Q: The target is coiled-coil-helix-coiled-coil-helix domain-containing protein 7 from Macaca fascicularis.

Target sequence: MPVVTGRLRDPDINPCLSESDASTRCLDENNYDKERCSTYFLKYKNCRKFWHSIMMQRRRNGVKPCMPTAAERDEILRAMGKMPY

Starting nanobody: QVQLVESGGGLVQAGGSLRLSCAASGLDDVTITVAWFRRAPGKEREFVAAIYVYSGNTYYADSVKGRFTISRDHAKNTVSLQMNSLRPEDTAVYYCAAGLVVRSLGLSRPSRYSYWGQGTRVTVSA

The predicted pose of the binder on its target:
């Protein structure tokens, strides 16, 4: 997992910022042993997949912005009732 | 493909009850809201009720609050609308709709819903 910097630190642009940071922290704390961090990588991957699906649905329906903002994503997750990743 | 099929419409006297059902198939994980809308002759579609299918949270138009109950049967993958204390002004074609719609986008806006059923007619006689 590359370290996320610059514009990708904007939570309105990067829906998986905290998952990316958690993966990086795991690697830093475990001497870059990827086997020990596989759960974090999976969570990041599933986070990306979920929000991509949301973005595609919004694009198809003409909703702007296509990637929901941080506030909109929180509302969607609350409506889900449980974390989807 | 997502398909919505309504059933349960009919003729009922004022004060009576009906239960509408919406059978849903092909819903993906991002279709989180099912709603009922209705259209009386010569009018635009009017929001009736919505449910977030995963969390179970429900929302109602003021005109039906306390009389109608929206619910979901997880096992049968259906959404129902229990309509009690029916009035002649409840006469309409009732539509099931589904989509990625949360309160901030407007639960009452028909254009926000991606999928629609064919409708079921409800007539409430005086």
């Amino acid at each position: 997992m590359p370290v996320v910097t610059g514009r990708l630190r904007d939570p309105d642009i990067n829906p998986c910022l905290s998952e990316s940071d958690a993966s990086t922290r795991c690697l830093d704390e475990n001497n870059y042993d990827k086997e020990r961090c596989s759960t974090y990588f999976l969570k990041y991957k599933n986070c990306r997949k979920f929000w991509h699906s949301i973005m595609m649905q919004r694009r198809r329906n003409g909703v702007k912005p296509c990637m929901p903002t941080a506030a909109e994503r929180d509302e969607i997750l609350r409506a889900m009732g449980k974390m989807p990743y | 493909q997502v398909q919505l099929v309504e059933s349960g419409g009919g003729l009922v006297q004022a004060g009576g009850s009906l239960r509408l059902s919406c059978a849903a198939s092909g819903l993906d994980d991002v279709t989180i809201t099912v709603a009922w809308f209705r259209r009386a002759p010569g009018k635009e579609r009017e929001f009736v009720a919505a449910i977030y299918v995963y969390s179970g949270n429900t929302y109602y138009a003021d005109s039906v609050k306390g009389r109608f109950t929206i619910s979901r049967d997880h096992a049968k993958n259906t959404v129902s609308l229990q309509m009690n204390s029916l009035r002649p002004e409840d006469t309409a074609v009732y539509y099931c709709a589904a989509g990625l719609v949360v309160r901030s986008l407007g639960l009452s806006r028909p254009s926000r819903y991606s999928y629609w059923g064919q409708g079921t007619r409800v007539t409430v006689s005086a």

Every structure and binding outcome here is predicted by a model, not measured.

Numbering sequentially along each chain, the binder's Tyr115 lies in CDR3 and only grazes the target's Gln57. If the binder carried Tyr115Gln, would its binding get stronger?

A: No, it is predicted to weaken, so the starting design stays as the template. Gln115 finds no steady partner. Elsewhere, binder residues Val30, Ser55 and Leu100 lose contacts with the target's Ser53, Ala79 and Gln57, respectively, although Leu100 and Arg112 gain others. The aromatic ring may help position the loops.

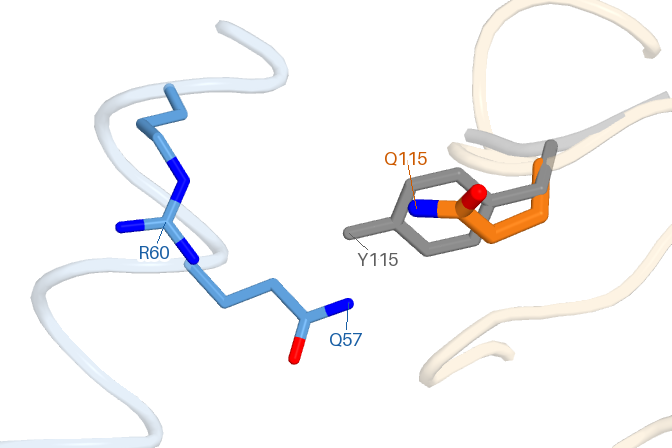
Tyr115Gln is shown near Gln57 and Arg60, with the old side chain gray, the new one orange and target residues blue. Throughout, dashed lines are the polar contacts of just the one model drawn; only those that persist from model to model count as bonds in the text.

Q: Ser55, in CDR2, hydrogen-bonds to the backbone of the target's Ala79. Does Ser55Thr improve complementarity at the interface?

A: Yes, predicted binding improves slightly, and this mutant becomes the template. Thr55 rests against Ala79 in place of the hydrogen bond, and the binder's Arg112 meets the target's Val63. Threonine's extra methyl group plausibly suits the small, nonpolar alanine.

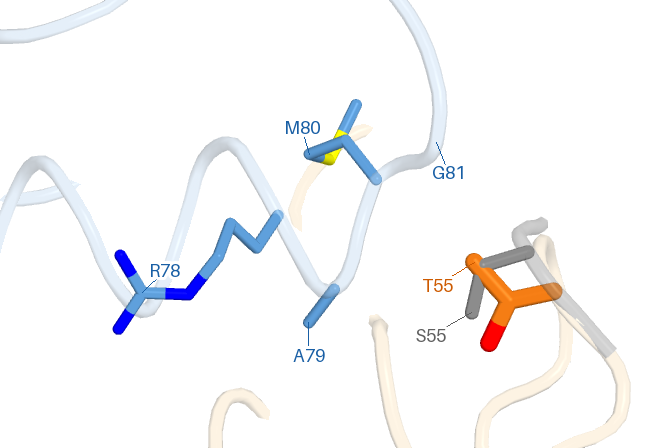
Ser55Thr is shown with target residues Arg78, Ala79, Met80 and Gly81.

Q: Asp29, in CDR1, brushes the target's Met80, while Ser104, in CDR3, hydrogen-bonds to the target's Glu75 through both backbone and side chain. With Asp29Val and Ser104Lys, would the complex be more or less stable?

A: Far less stable in the prediction, so the template stands. The model cannot place this mutant reliably. Lysine could attract glutamate, but it may be too long to reproduce serine's close hydrogen bonding. Asp29Val could also contribute.

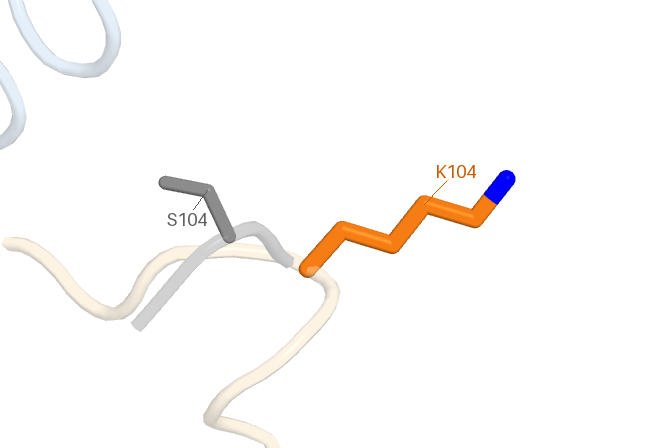
Ser104Lys is shown with the old binder laid onto the new pose and no target residue near enough to draw.

Q: In CDR3, the backbone of Arg103 hydrogen-bonds to the target's Glu75, and Ser114 bonds to the target's Gln57 and Asn61. What's the likely effect of Arg103His with Ser114Tyr?

A: Likely a large loss in predicted binding, and neither is kept. No dependable binding arrangement emerges. A bulky ring may not fit where the small serine meets two amides, though its effect cannot be separated from the histidine's.

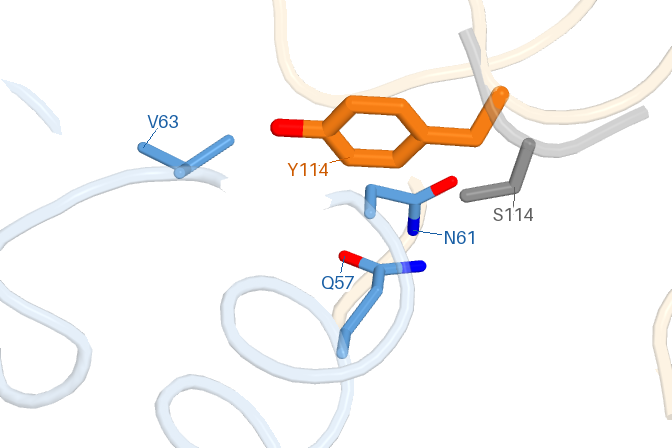
Ser114Tyr is shown with target residues Gln57, Asn61 and Val63.

Q: The binder's Thr55 lies against the target's Ala79. Does the Thr55Ala mutant retain less affinity than the template?

A: No, its predicted affinity is about the same, and threonine stays. Ala55 still touches Ala79 and adds a hydrogen bond between their backbones, while the binder's Ile32 loses contact with the target's Met80. The hydroxyl at position 55 therefore seems dispensable.

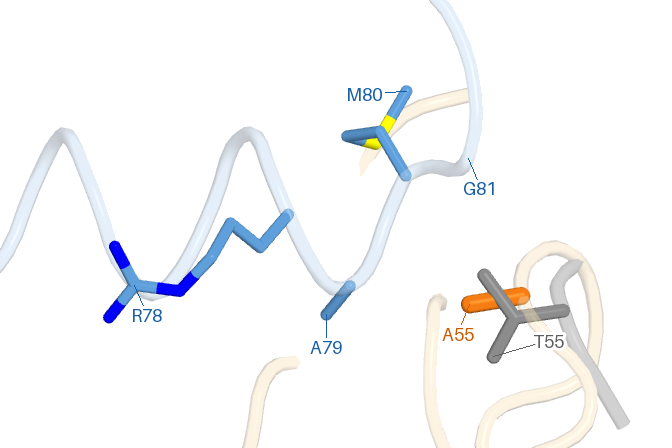
Thr55Ala is shown with target residues Arg78 through Gly81.

Q: Arg112, in CDR3, leans on Val63 in a target loop. Does Arg112Lys weaken or strengthen the association?

A: It does neither in the model, so arginine remains. Lys112 only skims the target's Asn61 and Val63, which suggests that arginine's closer contact contributes little.

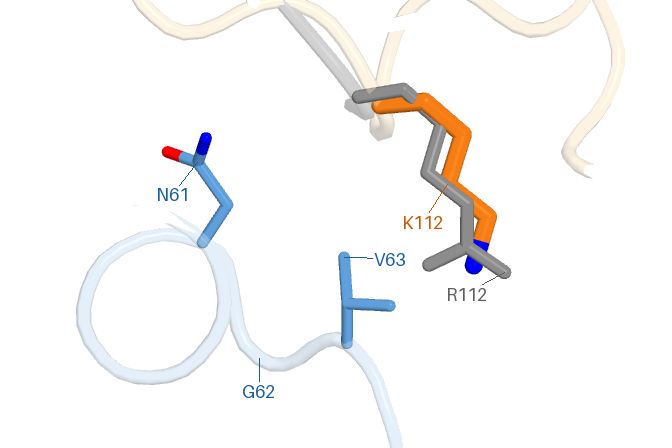
Arg112Lys is shown with target residues Asn61, Gly62 and Val63.

Q: Val30, in CDR1, sits against the target's Ser53 and Ile54. In CDR3, Ser104 bonds to the target's Glu75 and Leu105 touches its Val63. If the binder carried Val30Leu, Ser104Arg and Leu105Trp, would binding get stronger?

A: No, it is predicted to become far weaker, and the template is unchanged. The mutant's placement is too uncertain to read contacts from. All three side chains grow, so crowding is plausible, and a long, positive residue again replaces Ser104. No single substitution can be blamed.

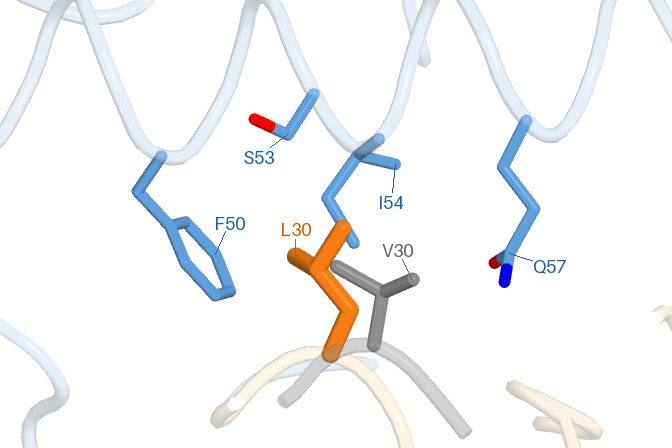
Val30Leu is shown with target residues Phe50, Ser53, Ile54 and Gln57.

Q: While the binder's Val30 touches the target's Ser53 and Ile54, Val102 in CDR3 touches Glu75 and Ile76 on another target helix. Does Val30Leu with Val102Pro improve complementarity?

A: Yes, predicted binding improves, and both enter the template. Leu30 keeps valine's partners and also reaches the target's Phe50. Pro102 retains Glu75 and Ile76, while the binder's Ile32 loosens from the target's Met80. Leucine may cover more nonpolar surface, and proline may stiffen CDR3 beside its hydrogen bonds. Either or both could explain the gain.

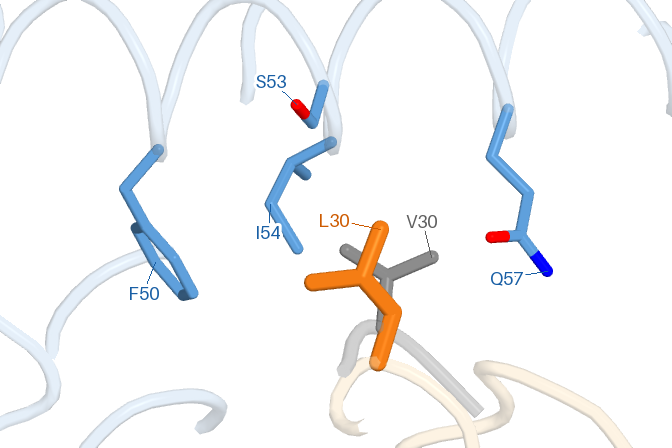
Val30Leu is shown beside the target's Phe50, Ser53, Ile54 and Gln57.

Q: Ile32, in CDR1, makes only glancing contact with the target's Ala79 and Met80. Would Ile32Leu make the complex more or less stable?

A: About equally stable, as modelled, so isoleucine stays. Leu32 settles against the target's Ile76 and Ala79, but this added nonpolar contact brings no evident benefit.

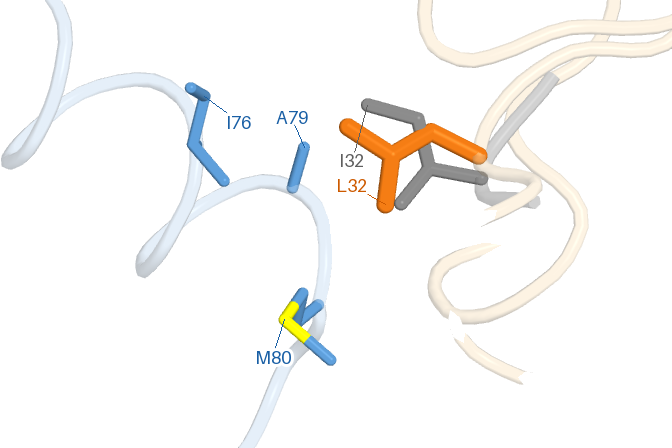
Ile32Leu is shown with target residues Ile76, Ala79 and Met80.

Q: The binder's Leu30 covers the target's Phe50, Ser53 and Ile54, and Pro102 meets the target's Glu75 and Ile76. What's the likely effect of Leu30Phe with Pro102Val?

A: Likely a large loss in computed binding, and the template stands. Both new residues keep the same partners, though the binder's Leu100 loses the target's Gln57. The contacts hardly explain so large a drop. The rigid phenyl ring may fit less well, and removing proline may loosen CDR3.

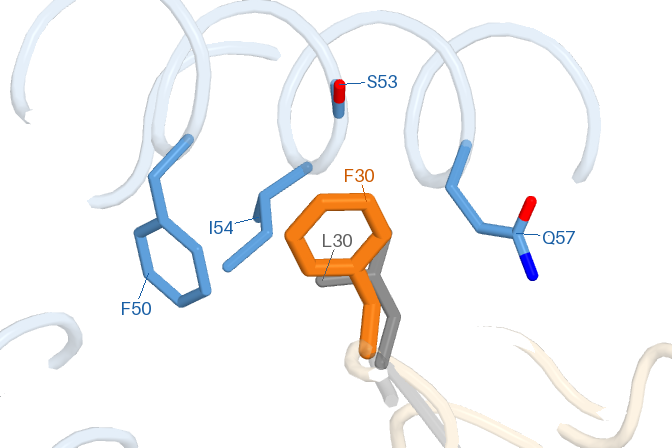
Leu30Phe is shown with target residues Phe50, Ser53, Ile54 and Gln57.

Q: The binder's Val53, in CDR2, and Ser111, in CDR3, have no lasting target contact, while its Arg103 bonds through the backbone to the target's Glu75. Does a mutant with Val53Arg, Arg103Val and Ser111Glu retain less affinity than the template?

A: No, it is predicted to hold more, and all three are carried forward. Val103 keeps the backbone bond, so that bond needs no positive side chain. Arg53 and Glu111 make no steady target contact, and the binder's Pro102 loses the target's Ile76. These contacts do not explain the gain, which might come from loop shape or charge distribution.

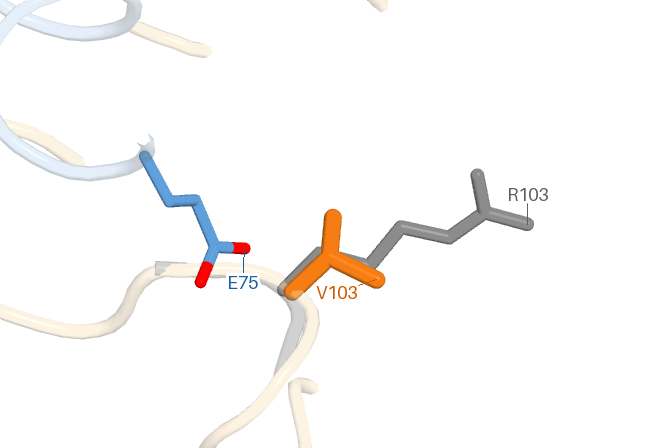
Arg103Val is shown with the target's Glu75.

Q: The binder's Thr55 touches the target's Ala79. At the target's Glu75, binder Pro102 makes contact and Val103 supplies a backbone bond. Do Thr55Ile, Pro102Val and Val103Ser together weaken or strengthen the association?

A: They weaken it in the prediction, and none is kept. Those interactions all persist, Val102 adds the target's Ile76, and the binder's Ile32 gains the target's Ala79 and Met80. Extra contact is evidently no guarantee. Trading proline and valine for valine and serine may make CDR3 too flexible, although Ile55 could also be responsible.

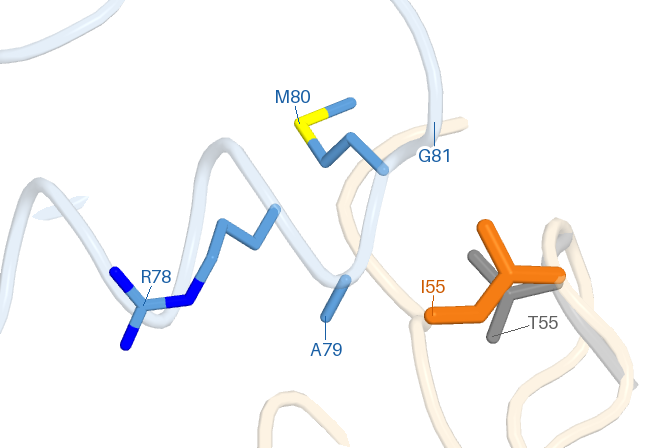
Thr55Ile is shown with target residues Arg78 through Gly81.

Q: The binder's Arg112 still rests on the target's Val63. If it carried Arg112Ile, would the binder hold on more strongly?

A: No, predicted binding stays about the same, and arginine remains. Ile112 touches Val63 and bonds through its backbone to the target's Asn61, while the binder's Pro102 regains the target's Ile76. With arginine, lysine and isoleucine faring alike, charge seems unimportant here.

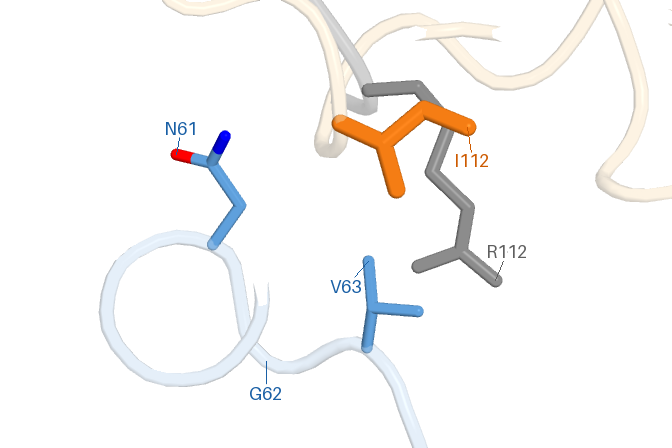
Arg112Ile is shown with target residues Asn61, Gly62 and Val63.

Q: The binder's Leu30 lies across the target's Phe50, Ser53 and Ile54. Does Leu30Asn improve complementarity?

A: No, modelled binding is essentially unchanged, so leucine stays. Asn30 gives up Phe50, hydrogen-bonds to Ser53 and touches the target's Ile54 and Gln57. The binder's Asp28 gains a hydrogen bond to Gln57 as its Leu100 loses that residue. Polar interactions apparently offset the lost nonpolar contact on this mixed surface.

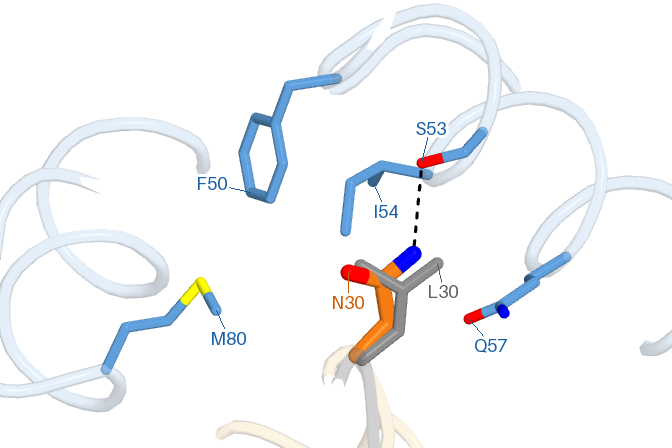
Leu30Asn is shown with target residues Phe50, Ser53, Ile54, Gln57 and Met80.

Q: The binder's Ser104 holds the target's Glu75 through backbone and hydroxyl. With Ser104Tyr, would the complex be more or less stable?

A: Slightly less stable, by the prediction, and serine is retained. Tyr104 hydrogen-bonds to the target's Arg58 and lies against its Glu72 and Glu75. However, Glu75 loses its hydrogen bonds to binder positions 103 and 104 and its contact with Pro102. The ring's new interactions probably repay most of that loss.

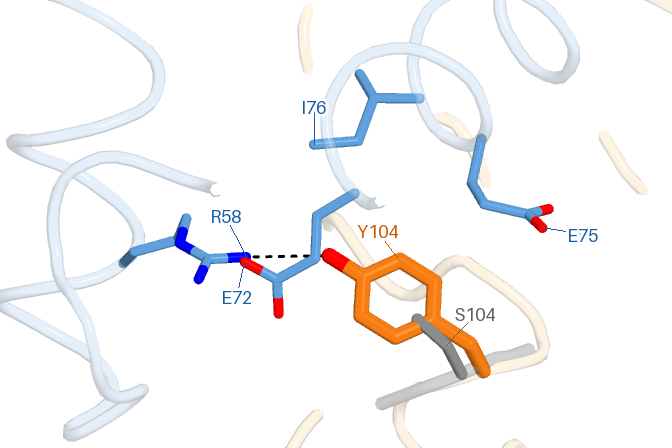
Ser104Tyr is shown with target residues Arg58, Glu72, Glu75 and Ile76.

Q: Tyr52, in CDR2, touches the target's Ala79. In CDR3, Pro102 meets the target's Glu75 and Ser114 bonds to its Asn61. What's the likely effect of Tyr52Gly, Pro102Asn and Ser114Thr?

A: Likely a large loss in predicted binding, and none is adopted. The model finds no convincing way to seat this mutant. Glycine removes an aromatic surface, asparagine frees the backbone, and threonine adds bulk at a polar contact. Any of these could matter.

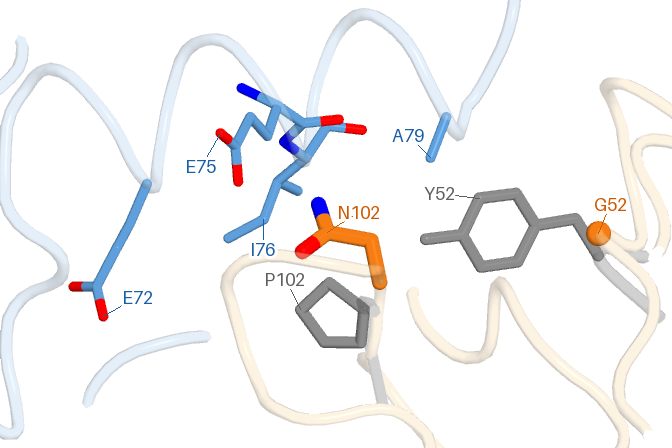
Pro102Asn and Tyr52Gly are shown with target residues Glu72, Glu75, Ile76 and Ala79.

Q: Which design comes out best overall?

A: The template carrying Val30Leu, Val53Arg, Ser55Thr, Val102Pro, Arg103Val and Ser111Glu. It is predicted to bind far better than the starting nanobody, and its interface is modelled with confidence.

Final sequence: QVQLVESGGGLVQAGGSLRLSCAASGLDDLTITVAWFRRAPGKEREFVAAIYRYTGNTYYADSVKGRFTISRDHAKNTVSLQMNSLRPEDTAVYYCAAGLVPVSLGLSRPERYSYWGQGTRVTVSA

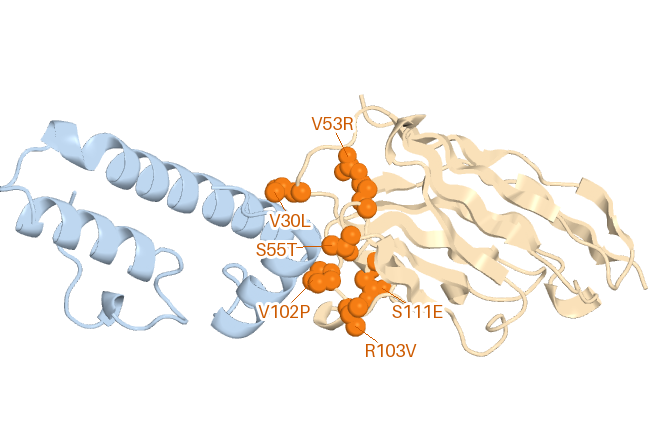
The whole final complex is shown with the target pale blue, the binder pale orange and side chains that differ from the start as orange spheres.

Q: What does this target want from a binder?

A: The predictions favor a CDR3 that presents the backbone of positions 103 and 104 to the target's Glu75, with Ser104 adding its hydroxyl. Pro102 and Val103 may steady that shape, though each arrives alongside other substitutions. The binder's small, polar Ser114 supplies another hydrogen bond, to the target's Asn61.

Around these bonds, they favor mostly nonpolar contact. Binder Leu30 covers the target's Phe50, Ser53 and Ile54, although asparagine does about as well. Binder Leu100 meets the target's Ile54 and Gln57, while Leu105 and the tolerant position 112 meet its Val63. In CDR2, Tyr52, Tyr54 and a small residue at 55, threonine or alanine, cover the target's Ala79 and Met80.

The predictions disfavor glutamine at binder position 115 and, mildly, tyrosine at 104. On the less direct evidence of combined substitutions, they also argue against lysine or arginine at 104, phenylalanine at 30, larger residues at 105 or 114, and giving up Pro102 or Tyr52.